# Side-chain replacements in a minibinder against a Zoogloea FMN-binding protein

Target, the FMN-binding protein from Zoogloea: MNTTTKAWTTTPLVALVSAGLPALYPPSVQAAASMSPEQAAHAAFPEADRFDARSLRLSSEQLHGLDAVAPVRQRGEVRLFEAWAGSRLLGTLYIDDVIGKVEWVTYALALGADGSVRSLEILEYRETHGFEVRTPSWRRQFSGRRVDTPFRFGEDIKNISGATLSCAHLTAGVQRLMALHTQLAKTSAR

Starting binder: LSQFSREEQIIILSTLIKSAGNLYEELYEKMEKSGGKERAVYRKVLEQIQTIMSDLMAELEKVEQ

Every structure and binding effect described here was predicted by computation, not measured.

## p.Ser54Leu

Binder Ser54, in helix 2, hydrogen-bonded to the backbone of target Val72 and Arg73. With leucine, predicted affinity was lower, and the start remained the running best. No reliable pose emerged; leucine may have been too bulky beside this loop.

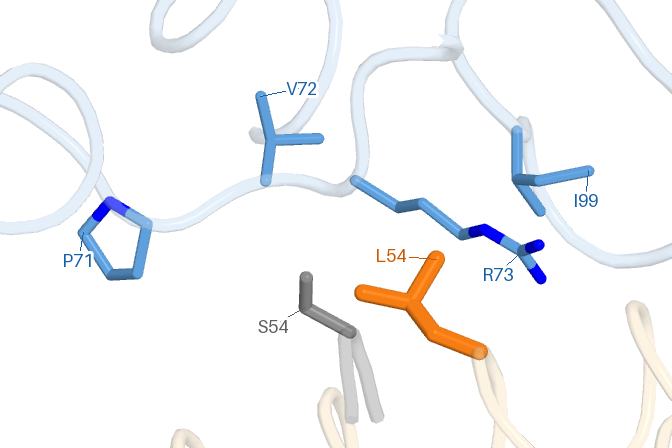
p.Ser54Leu near target Pro71, Val72 and Arg73, with the old side chain gray, the new orange and target residues blue. Each close-up shows one of several predicted models, with close polar atoms joined by dashes; a bond that most other predictions lack is treated as absent in the text.

## p.Gln50Met

Binder Gln50, in helix 2, touched target Pro71 and His169 and hydrogen-bonded to the proline's backbone. Methionine was expected to help, and this variant became the running best. It lost the hydrogen bond but also reached target Ala168, suggesting that nonpolar packing compensated.

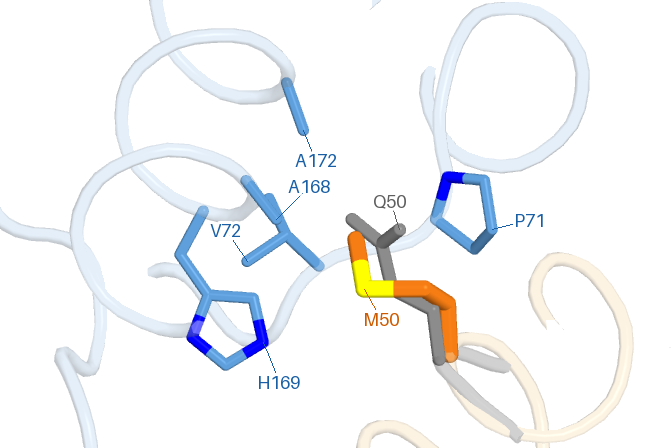
p.Gln50Met near target Pro71, Ala168 and His169.

## p.Tyr28Phe and p.Arg43Lys

Binder Tyr28, in helix 1, lay against target Phe153, Gly154, Asn159 and Thr164; binder Arg43, in helix 2, bonded to target Glu155 and the Phe153 backbone. Predicted affinity was lower, and the pair was dropped. Phenylalanine preserved the ring's contacts, but lysine kept only the Glu155 salt bridge, and binder Arg39 lost its bonds to that loop. These polar losses probably mattered.

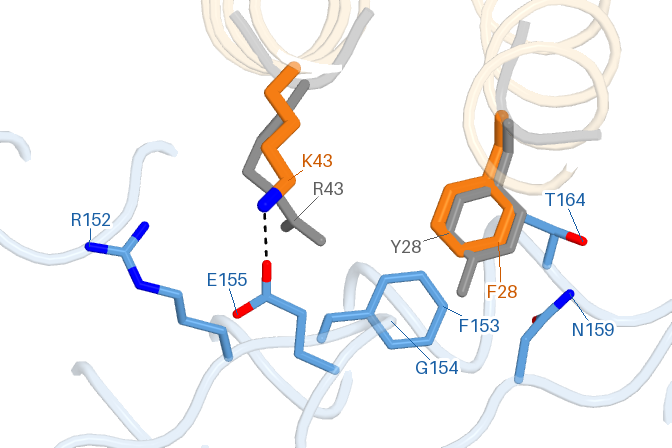
p.Tyr28Phe and p.Arg43Lys near target Phe153, Gly154 and Glu155.

## p.Met53Ile and p.Ser54Leu

In helix 2, binder Met53 touched target Leu165, and binder Ser54 touched target Val72. The replacements were expected to hurt greatly and were discarded. The binder could not be placed reliably, as with Leu54 alone, leaving isoleucine's share uncertain.

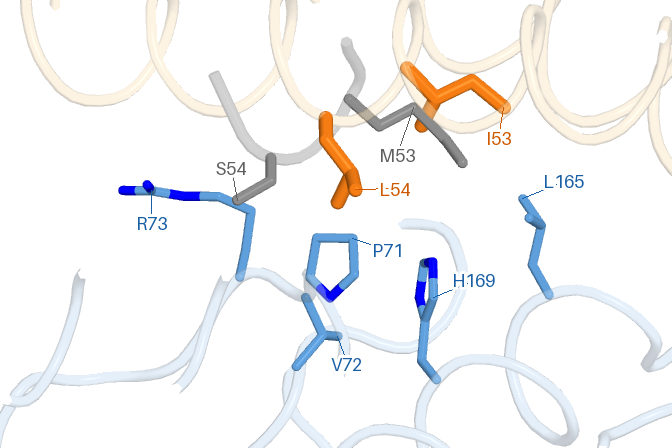
p.Met53Ile and p.Ser54Leu near target Val72, Arg73 and Leu165.

## p.Tyr28Phe and p.Glu61Leu

Binder Tyr28 rested against the target's Phe153 loop, while binder Glu61, late in helix 2, formed a salt bridge with target Arg73. Predicted affinity was higher, and both replacements were kept. Phe28 retained the ring's partners, whereas Leu61 found no lasting contact and some packing against target Pro71 and Val72 disappeared. The contacts did not explain the gain.

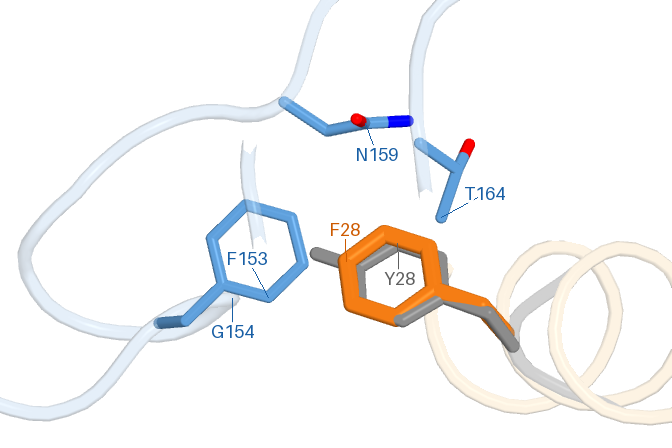
p.Tyr28Phe near target Phe153, Gly154, Asn159 and Thr164.

## p.Glu25Tyr and p.Arg43Asp

Binder Glu25, in helix 1, and Arg43 formed salt bridges with target Lys101 and Glu155, respectively. Predicted affinity was far lower, so the running best stood. No dependable pose was found, plausibly because neither bridge could form and aspartate would repel Glu155.

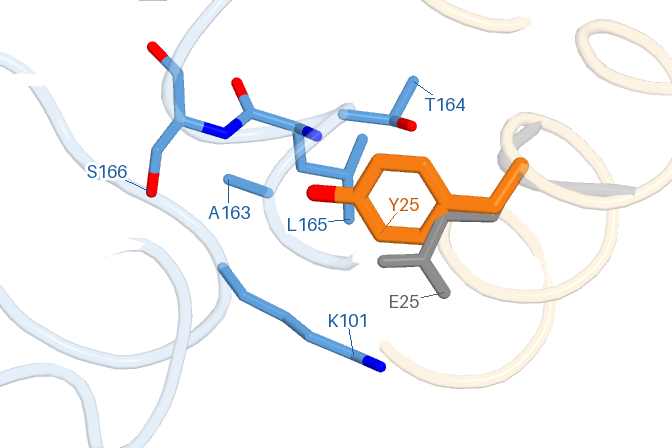
p.Glu25Tyr, overlaid on the earlier pose, near target Lys101 and Leu165.

## p.Glu25Lys and p.Met31Glu

Binder Glu25 paired with target Lys101 and touched Leu165; binder Met31, also in helix 1, had no stable target partner. This pair was expected to hurt severely and was rejected. The pose was uncertain, but repulsion between the two lysines offered a likely reason.

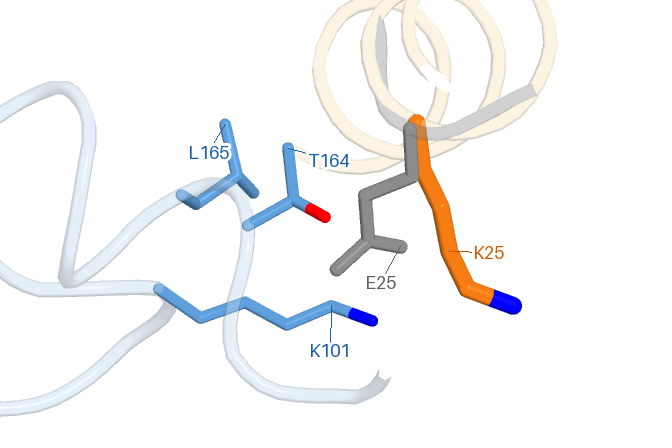
p.Glu25Lys, overlaid on the earlier pose, near target Lys101, Thr164 and Leu165.

## p.Tyr24Arg

Binder Tyr24, in helix 1, covered Thr164, Leu165 and Ala168 on a target helix. With arginine, predicted affinity was far lower, and tyrosine stayed. No convincing complex formed; a flexible, charged side chain probably suited this largely nonpolar patch poorly.

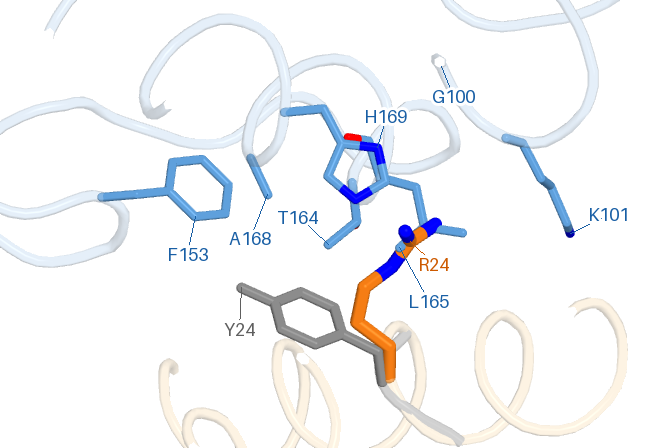
p.Tyr24Arg, overlaid on the earlier pose, near target Thr164, Leu165 and Ala168.

## p.Met31Ser and p.Met53Tyr

Binder Met31 lacked a steady target contact, while Met53 leaned on target Leu165. The replacements were expected to hurt greatly, and neither was retained. Binder Ser31 remained unengaged; Tyr53 left Leu165 for target His169 and a hydrogen bond to the Lys101 backbone. The rigid ring may have fitted less well than methionine, though its effect was not isolated.

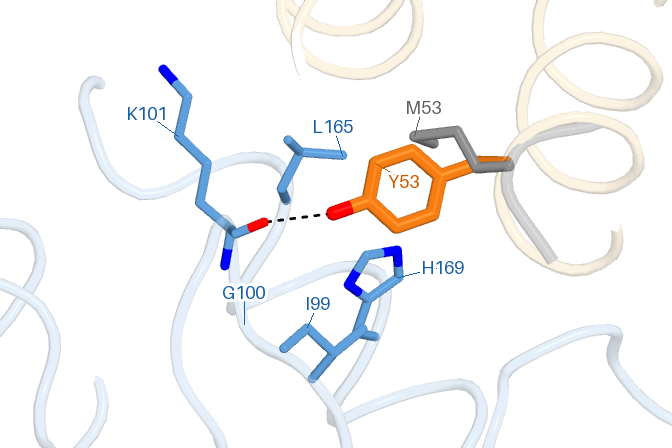
p.Met53Tyr near target Lys101, Leu165 and His169.

## p.Tyr24His and p.Phe28Pro

Binder Tyr24 and Phe28 together covered the target's Thr164 helix and Phe153 loop. Predicted affinity was much lower, and the variant was set aside. Its placement was unresolved. Proline may have distorted helix 1, while histidine offered a smaller, more polar ring.

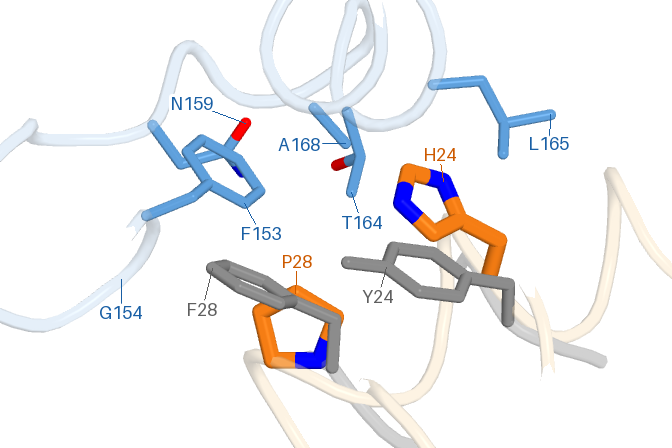
p.Tyr24His and p.Phe28Pro, overlaid on the earlier pose, near target Phe153, Thr164 and Leu165.

## p.Met50Gln and p.Thr51Phe

Binder Met50 now touched only target His169, and its neighbor Thr51 grazed target Pro71. Predicted affinity was higher, giving a new running best. Restored Gln50 contacted both and hydrogen-bonded to the target's Ala168 backbone, while Phe51 spread across target Asp67, Ala70, Pro71, Val72 and Arg73. Since methionine had earlier outranked glutamine, the ring's broad packing seemed the likelier cause, although it was never tested alone.

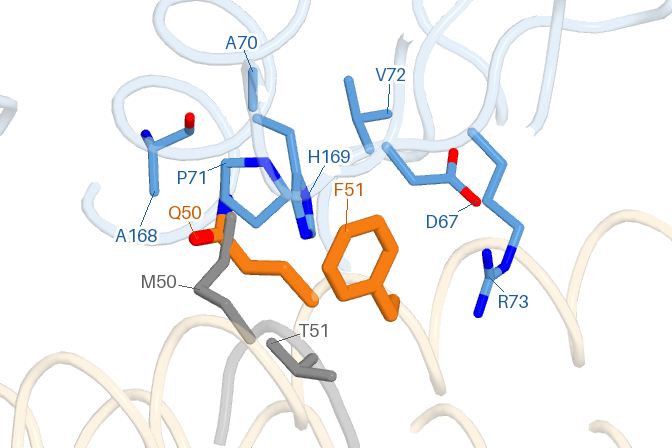
p.Met50Gln and p.Thr51Phe near target Asp67, Pro71, Ala168 and His169.

## p.Ile17Trp and p.Ala58Ile

Binder Ile17, in helix 1, touched target Val102; binder Ala58, in helix 2, brushed target Trp104. The pair was expected to hurt and was dropped. Trp17 added target Ile99 and Lys101, and Ile58 reached target Arg73. However, the binder shifted and its Asn22 lost a hydrogen bond to Lys101, perhaps outweighing the added packing.

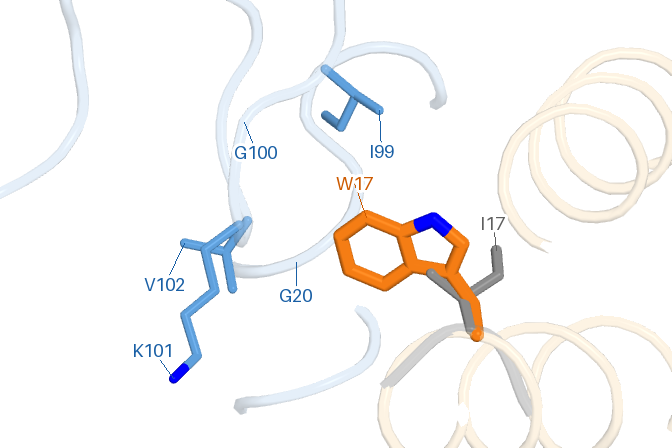
p.Ile17Trp near target Ile99, Lys101 and Val102, with the old binder overlaid on the new pose.

## p.Gln50Ile and p.Phe51Gln

Binder Gln50 bonded to the target's Ala168 backbone, and Phe51 covered the target's Pro71 loop. Predicted affinity was far lower, leaving the running best unchanged. Ile50 kept the packing without the hydrogen bond, while Gln51 only skimmed target Asp67 and Pro71. Both losses could have contributed.

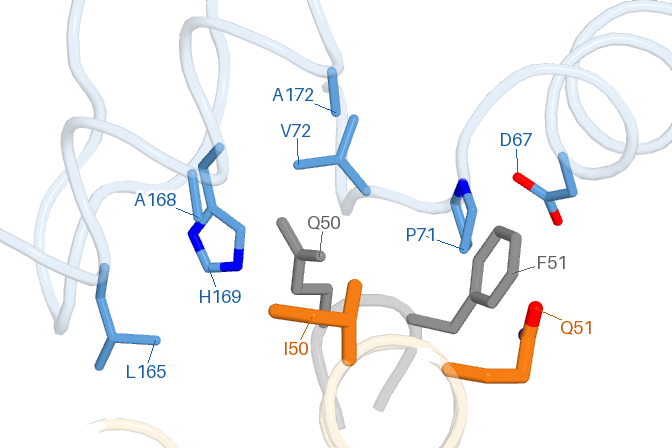
p.Gln50Ile and p.Phe51Gln near target Asp67, Pro71 and His169.

## p.Phe51Glu and p.Ser54Tyr

Binder Phe51 lay along the target's Pro71 loop, where binder Ser54 met Arg73. These replacements were expected to hurt badly and were discarded. Glu51 held no contact, Tyr54 met target Ala70 and Pro71, and the binder moved. Losing one ring while crowding position 54 with another probably disturbed the fit.

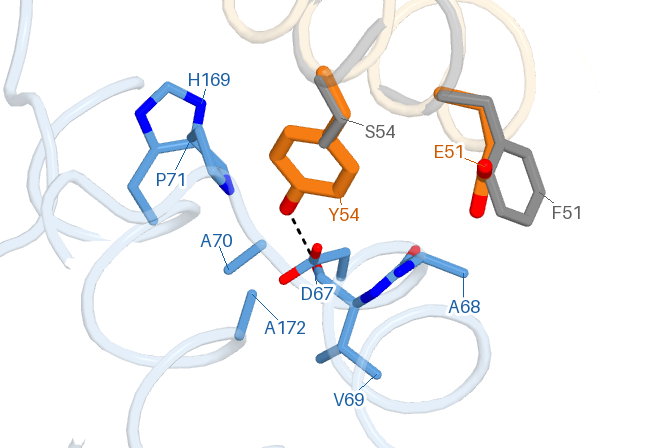
p.Phe51Glu and p.Ser54Tyr near target Ala70 and Pro71, with the old binder overlaid on the new pose.

## p.Ala58Leu

Binder Ala58 scarcely reached target Trp104. With leucine, predicted affinity was higher, and the replacement was kept. Leu58 nestled against target Arg73, Arg75 and Trp104, while binder Phe51 and Ser54 gained hydrogen bonds to the target backbone. The longer nonpolar side chain apparently filled space that alanine had left open.

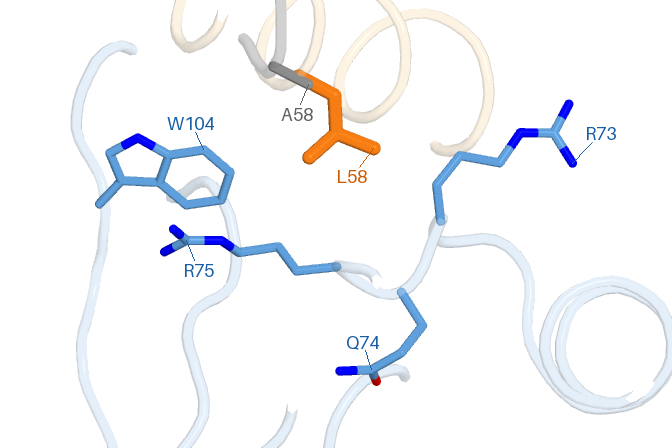
p.Ala58Leu near target Arg73, Arg75 and Trp104.

## p.Tyr28Phe, p.Thr51Phe, p.Ala58Leu and p.Glu61Leu together

The best design overall carried these four replacements. Its modelled interface was confident, and its predicted affinity was far higher than that of the start.

Final binder: LSQFSREEQIIILSTLIKSAGNLYEELFEKMEKSGGKERAVYRKVLEQIQFIMSDLMLELLKVEQ

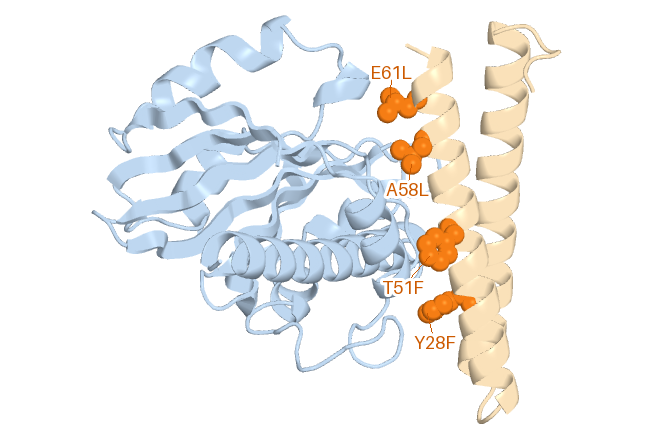
The final complex, with the target pale blue, the binder pale orange and side chains differing from the start as orange spheres.

On binder helix 1, the predictions favored aromatic rings at 24 and 28, against the target's Thr164 helix and Phe153 loop, and glutamate at 25, facing target Lys101. On helix 2, they favored arginine at 43 for target Glu155, glutamine or methionine at 50, phenylalanine at 51 over target Pro71, flexible methionine at 53, small serine at 54 and leucine at 58 beside target Trp104, which binder Leu61 also touched in the end.

They disfavored arginine at 24 and bulk at 54. With less certainty, because these replacements came in pairs, they also argued against breaking the salt bridges at 25 and 43, tryptophan at 17, proline at 28, polar side chains at 51, and isoleucine or tyrosine at 53.